A nanobody against the quinol monooxygenase YgiN

The target was the quinol monooxygenase YgiN from Nocardioidaceae, possibly a single domain of the protein. Its site was a largely helical surface, bordered by a loop and by strand residues.

Target sequence: MINVTAAITVKPGQGPALEAAFAAARPDTLQEPGCLRYDLQRVRRSDDRYLVLETWASPAALKEHGSTERFADFGKALSEIVAGAPDVTVYEPVGEQVALG

Starting nanobody: QVQLVETGGGLVQAGGSLRLSCATSGFTIGFFNMGWYRQAPGKERELVASISYAGLIDYADSVKGRFTISRDNAKNTISLEMNSLKPDDTAVYYCNIVVPSKRYKENWGQGTQVTVSS

Computed backbone of the complex, before any changes:
């Protein structure tokens, strides 16, 4: 089980565009084999800073996610609205974990 | 406009090393799986190393342990460190997005020639 955070800063005024693009991609992403969490967070009191919270059953599932056309389409849409590169971090669990759901 | 510019190739003796660089523009590579391909005369272009948007790395068996791919998303660049080079590594090397659909891979750069002499 692998957690991922993707920190995204958008250009001024582009928060709604990010939120809409994520909402459009989320249902089908949750149907991908091994997707356990795919959630968007906005930093409190911010109009432009976001965090995507992801959980994948395995490194292989995460690799397959990045290889989908849906993910490439999402990346193309975001390239036009972000202020810079996303900050993506992959985590390994340490110790006991709470069951999701 | 999407551009990919490969540099760092050259002539090197077997056992030598080279470092390739790929400068990209027109998209944010941090959202994509990126890779290095090579094409030898008379052969098809083949993927030799890939690095996912999340940093997961894969290598073709022929280059495992000798090549190292890396990315710098802030600079929109990827690199390939090639060590213990063999004559069979002689090819033009290209970078591009790694995705099943070729509509994201229509824009190839000129590539960089790597020639390994015995």
């Amino acid at each position: 089980m692998i957690n991922v955070t993707a920190a995204i800063t958008v250009k001024p005024g582009q928060g709604p565009a990010l939120e809409a693009a994520f909402a459009a991609a989320r249902p089908d992403t949750l149907q991908e084999p091994g997707c356990l969490r795919y959630d968007l967070q906005r930093v409190r009191r911010s109009d432009d800073r976001y965090l995507v919270l992801e959980t994948w059953a395995s490194p292989a599932a995460l690799k397959e996610h990045g290889s989908t056309e849906r993910f490439a389409d999402f990346g193309k849409a975001l390239s036009e609205i972000v202020a810079g590169a996303p900050d993506v971090t992959v985590y390994e669990p340490v110790g006991e974990q709470v069951a999701l759901g | 406009q999407v551009q990919l510019v490969e540099t760092g190739g050259g002539l090197v003796q077997a056992g030598g090393s080279l470092r390739l660089s790929c400068a990209t523009s027109g998209f944010t590579i941090g959202f994509f799986n990126m890779g290095w391909y090579r094409q030898a005369p008379g052969k098809e272009r083949e993927l030799v190393a890939s690095i996912s948007y999340a940093g997961l790395i894969d290598y073709a068996d022929s280059v495992k342990g000798r090549f190292t791919i890396s990315r710098d998303n802030a600079k929109n660049t990827i690199s390939l460190e090639m060590n213990s080079l063999k004559p069979d590594d002689t090819a033009v090397y290209y970078c591009n997005i790694v995705v099943p659909s070729k509509r994201y891979k229509e824009n190839w750069g000129q590539g960089t020639q790597v020639t390994v002499s015995s």

Numbering runs sequentially along each chain, not by an antibody scheme. All structures and binding effects here were computed, and none was measured.

The nanobody's CDR1 lay against the target from Gly66 to Pro86, CDR2 sat around target Leu62 and Lys63, and CDR3 faced target Glu69 and Asp73. Each step changed the parent sequence, meaning the best nanobody so far, and was compared with it.

The first step changed Asn33 to Tyr and Val99 to Met, and predicted affinity was lower. In CDR1, Asn33 had hydrogen-bonded to target Ser67 and the Gly66 backbone, whereas tyrosine only packed there and against Lys63. Met99 in CDR3 gained contact with target Glu69 and Ala72, but the added packing apparently did not repay the lost polar bonds.

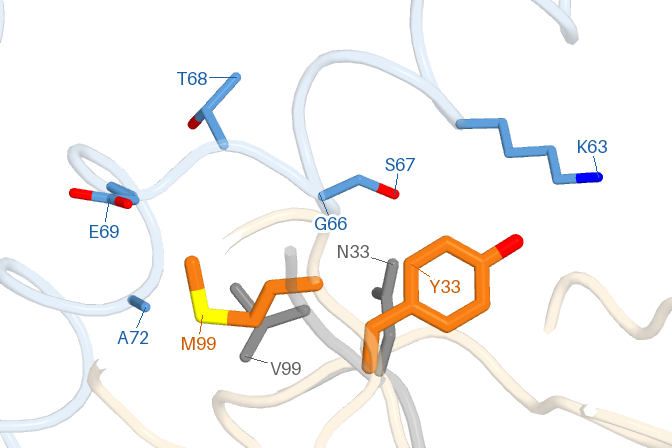
Asn33 to Tyr and Val99 to Met near target Gly66, Ser67 and Glu69, with old side chains gray, new ones orange and target residues blue. Each close-up shows one of several predicted models, with close polar atoms joined by dashes; some don't hold up in repeat predictions, and the text doesn't count them.

With Asp58 to His and Ser101 to Leu, computed binding went down sharply. Asp58 in CDR2 had formed a salt bridge with target Lys63, and Ser101 in CDR3 a hydrogen bond with target Glu69. No reliable pose emerged, so the new contacts were unknown.

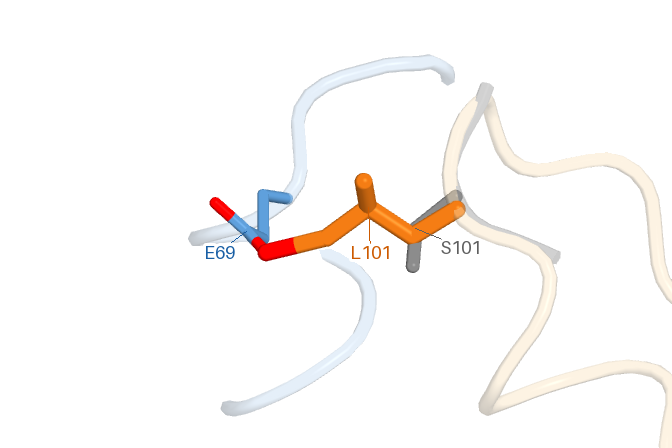
Ser101 to Leu beside target Glu69.

Asn33 to Gly with Ser101 to Lys was expected to hurt binding. Glycine, having no side chain, gave up the asparagine's hydrogen bonds and only grazed target Gly66. Lys101 rested against target Glu69 but, despite their opposite charges, formed no salt bridge to replace the serine's bond.

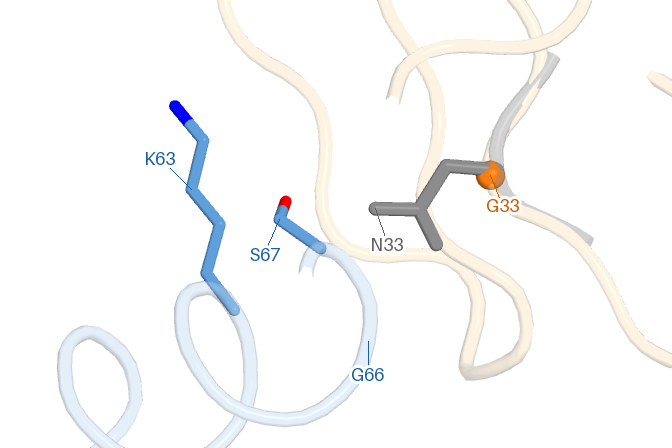
Asn33 to Gly near target Lys63, Gly66 and Ser67.

Gly30 to Ser and Ala54 to Pro together scored far below the parent sequence. Ser30 in CDR1 stayed at the fringe, near target Pro86. Pro54 in CDR2 kept contact with target Leu62 and added Val90, while binder Thr28 stopped packing against target Ser79. These shifts hardly explained so large a drop, though both changes could restrict loop shape.

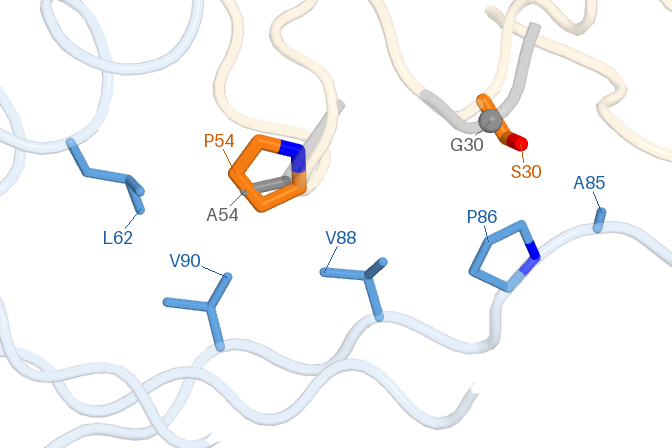
Ala54 to Pro and Gly30 to Ser near target Leu62, Pro86 and Val90.

Changing Phe31 to Trp and Ala54 to Asn was predicted to impair binding. Phe31 in CDR1 had occupied a hydrophobic patch formed by target Leu78, Val82 and Pro86. Tryptophan reached further, to target Ile8 and Phe74, and bonded to the Gly84 backbone, while Asn54 moved from target Leu62 to Val88. Binder Thr28 lost target Ser79 and binder Tyr53 lost Leu62, suggesting that the added bulk displaced its neighbors.

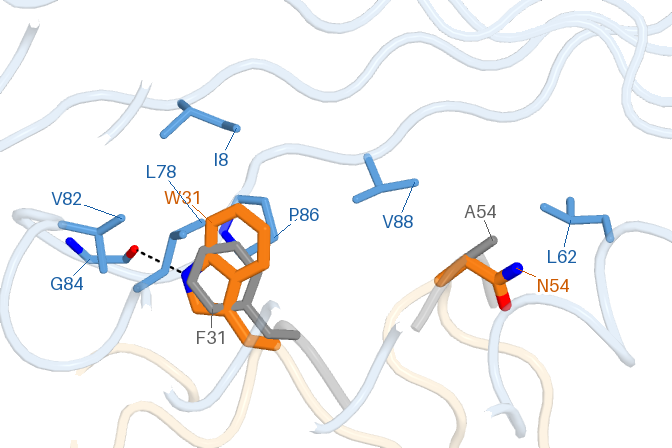
Phe31 to Trp and Ala54 to Asn near target Ile8, Leu62, Leu78 and Val88.

Predicted affinity was much lower after Phe32 to Leu and Tyr53 to Ala. Phe32 in CDR1 had covered target Ala72, Gly75 and Lys76, but leucine reached only Gly75. Tyr53 in CDR2 had nestled among target Leu62, His65, Gly66, Phe71 and Val88 and bonded to Glu54, whereas alanine touched only Phe71. Removing the rings probably left both surfaces poorly filled.

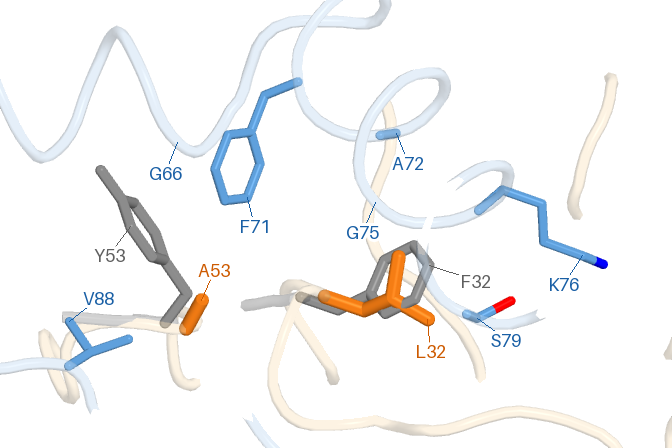
Tyr53 to Ala and Phe32 to Leu near target Phe71, Gly75 and Val88.

Phe31 to His with Phe32 to Asp also sent computed binding far down. The model could not place this nanobody with confidence. Polar side chains plausibly suited neither the patch around target Leu78 nor the helix face at Gly75.

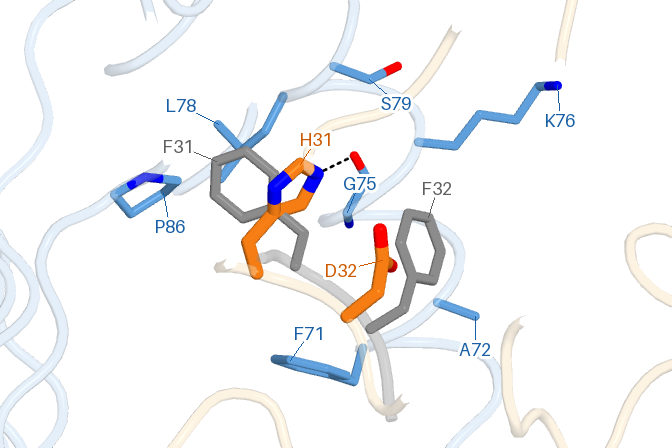
Phe31 to His and Phe32 to Asp near target Gly75, Leu78 and Pro86.

The next step, Val99 to Ser and Pro100 to His, was predicted to improve binding. Valine had only brushed the target, but serine hydrogen-bonded to the Ser67 backbone. His100 bonded to target Glu64 and made a backbone-to-backbone bond with Ser67, where proline, which lacks an amide hydrogen, had merely packed. These gains seemed to outweigh the loss of binder Ser101's bond to target Glu69. Both changes entered the parent sequence.

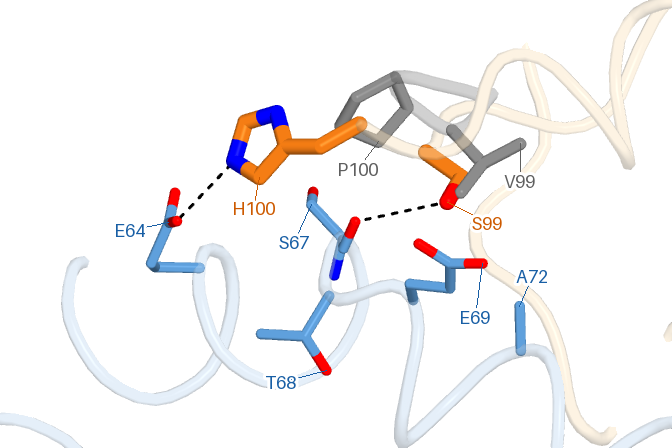
Pro100 to His and Val99 to Ser near target Glu64 and Ser67.

Phe27 to Val with Lys102 to Ala scored above the parent sequence, and both were kept. Position 27 in CDR1 remained marginal near target Ser79, and position 102 in CDR3 had no lasting contact before or after. Binder Tyr104 gained a bond to the target Ala72 backbone, and framework Asn73 met target Ala85, so the benefit may have been indirect.

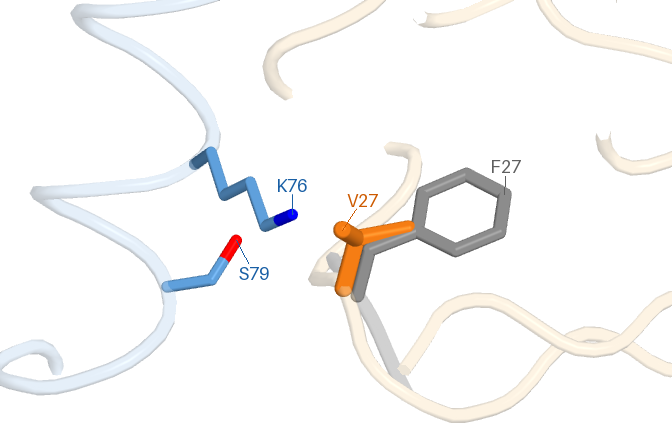
Phe27 to Val near target Lys76 and Ser79.

His100 to Leu and Tyr104 to Arg were expected to hurt binding badly. Leucine lost the bonds to target Glu64 and Ser67. Tyr104 in CDR3 had lain on target Ala72 and Lys76 and bonded to Asp73, whereas arginine only skimmed Glu69. Binder Arg103 also lost its salt bridges to target Glu69 and Asp73, so extra positive charge was evidently no substitute for fit.

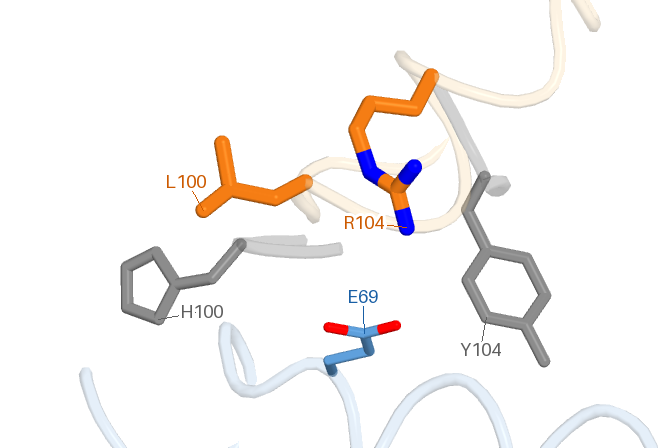
Tyr104 to Arg and His100 to Leu with target Glu69, the old binder laid onto the new pose.

Computed binding went down with Asn33 to His and Tyr53 to Met. Histidine kept a backbone bond to target Lys63 that Asn33 made in this parent sequence, but lost those to Gly66 and Ser67. Methionine touched only target Gly66 and Phe71, probably filling the pocket less well than a flat ring.

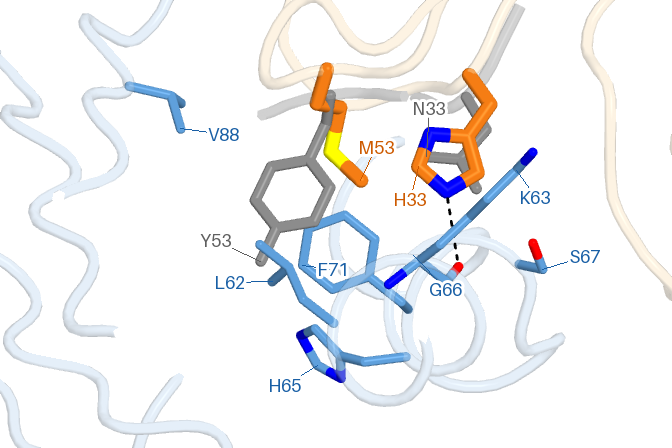
Tyr53 to Met and Asn33 to His near target Gly66, Ser67 and Phe71.

Gly30 to Asp with Phe32 to Leu gave a far lower predicted affinity. Asp30 gained contact with target Ala85 and Pro86, but Leu32 held only Ala72, and binder Thr28 lost its backbone bond to target Ser79. Each change may have unsettled CDR1.

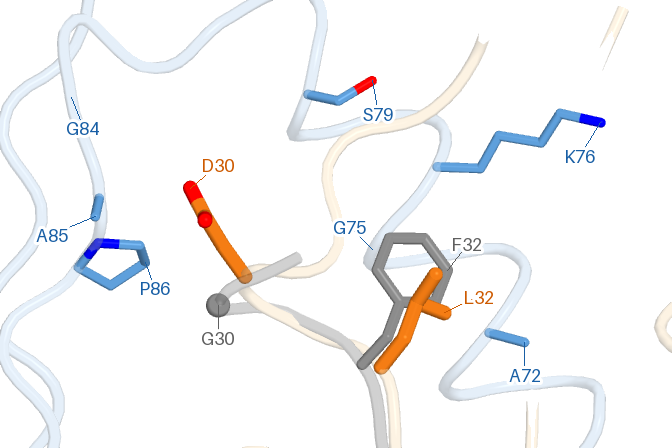
Phe32 to Leu and Gly30 to Asp near target Ala72, Ala85 and Pro86.

The chemically modest pair Phe32 to Tyr and Asn33 to Asp was predicted to impair binding severely. Tyrosine stayed on target Ala72 and Gly75 and bonded to the Lys76 backbone, yet binder Thr28 lost Ser79. Asp33 lost all the asparagine's hydrogen bonds, as expected for a side chain unable to donate to backbone carbonyls.

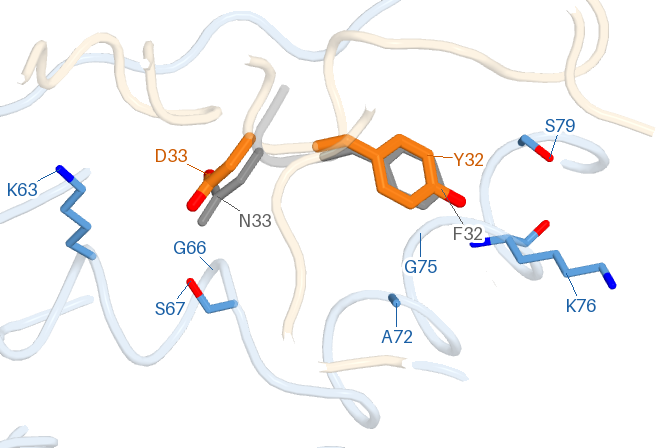
Phe32 to Tyr and Asn33 to Asp near target Gly66, Ser67 and Lys76.

Asn33 to Lys with Leu56 to Pro scored well below the parent sequence. Lysine still bonded to target Ser67, but not to the nearby backbone. Pro56 in CDR2 gave up leucine's packing on target Pro59 and Leu62, and binder Ser99 lost its bond to Ser67. Both polar and hydrophobic losses probably contributed.

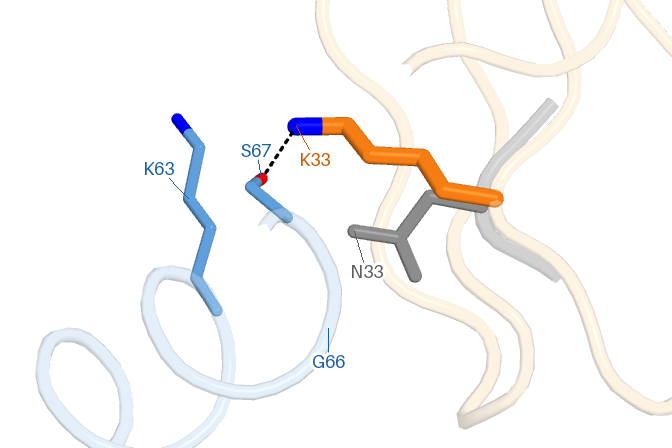
Asn33 to Lys near target Lys63, Gly66 and Ser67.

After Tyr53 to Phe and Asp58 to Leu, predicted affinity was lower. Phenylalanine preserved the ring's packing but, without the hydroxyl, lost the bond to target Glu54. Leu58 still touched target Lys63 but could not form a salt bridge. Either loss could have mattered.

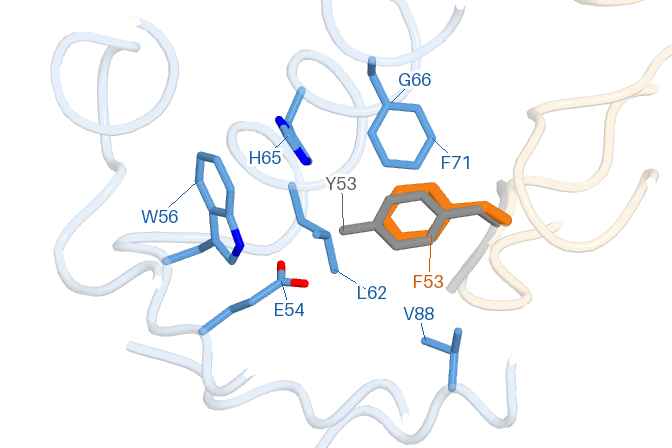
Tyr53 to Phe near target Glu54, His65 and Phe71.

Thr28 to Val with Tyr53 to Phe made computed binding go up, and both joined the parent sequence. Val28 in CDR1 retained the packing on target Ser79 and Ala85, along with the Ser79 bond, which used the binder's backbone. Phe53 again kept its pocket. The contacts did not explain the gain, but the bond to target Glu54 appeared dispensable, making Asp58 to Leu the likelier cause of the previous drop.

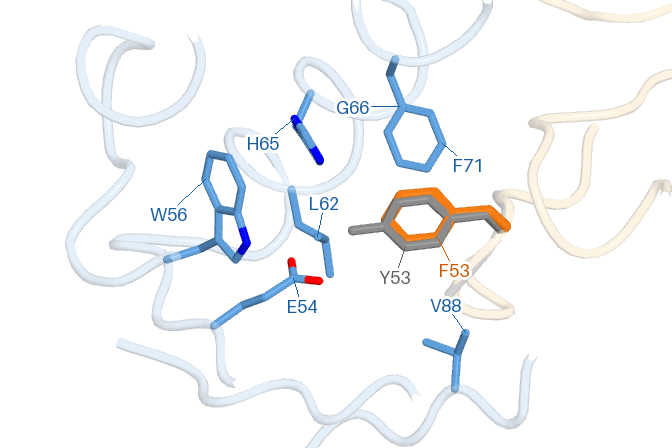
Tyr53 to Phe among target Glu54, Leu62, Phe71 and Val88.

Phe31 to Tyr with Phe32 to Thr was expected to hurt binding greatly. Tyr31 reached target Ala6, Phe71 and Phe74 and bonded to Glu54, but left Val82. Thr32 scarcely met the helix that phenylalanine had covered. Binder Val28 traded its bond to target Ser79 for one to Gly75, suggesting that CDR1 had slipped.

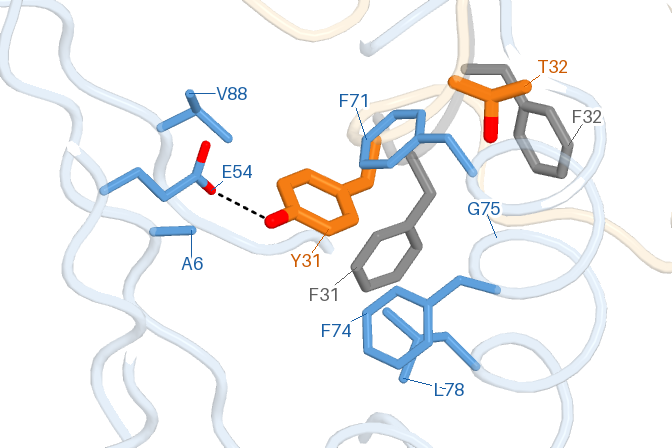
Phe31 to Tyr and Phe32 to Thr near target Glu54, Gly75 and Leu78.

The best design overall carried Phe27 to Val, Thr28 to Val, Tyr53 to Phe, Val99 to Ser, Pro100 to His and Lys102 to Ala. Its predicted affinity was far higher than the starting nanobody's, and its interface was modelled with confidence.

Final nanobody: QVQLVETGGGLVQAGGSLRLSCATSGVVIGFFNMGWYRQAPGKERELVASISFAGLIDYADSVKGRFTISRDNAKNTISLEMNSLKPDDTAVYYCNIVSHSARYKENWGQGTQVTVSS

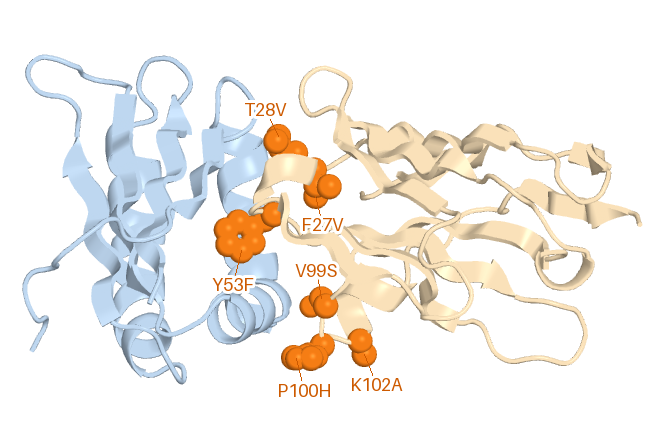
The final complex, with the target pale blue, the binder pale orange and side chains that differ from the start as orange spheres.

Because changes came in pairs, individual preferences remained inferences. The predictions favored an aromatic core in the binder: Phe31 on target Leu78, Val82 and Pro86, Phe32 over Ala72 to Lys76, and a ring at position 53 among Leu62, His65 and Phe71. Around it, they favored hydrogen bonds from binder Asn33, Ser99 and His100 to target Glu64 through Ser67, and from the backbone of binder Val28 to Ser79. They also favored an acid at binder position 58 facing Lys63, with binder Ser101, Arg103 and Tyr104 against Glu69 and Asp73. They disfavored replacing binder Gly30, Phe31, Phe32 or Asn33, putting proline at position 54 or 56, and trading well-placed polar bonds for extra bulk.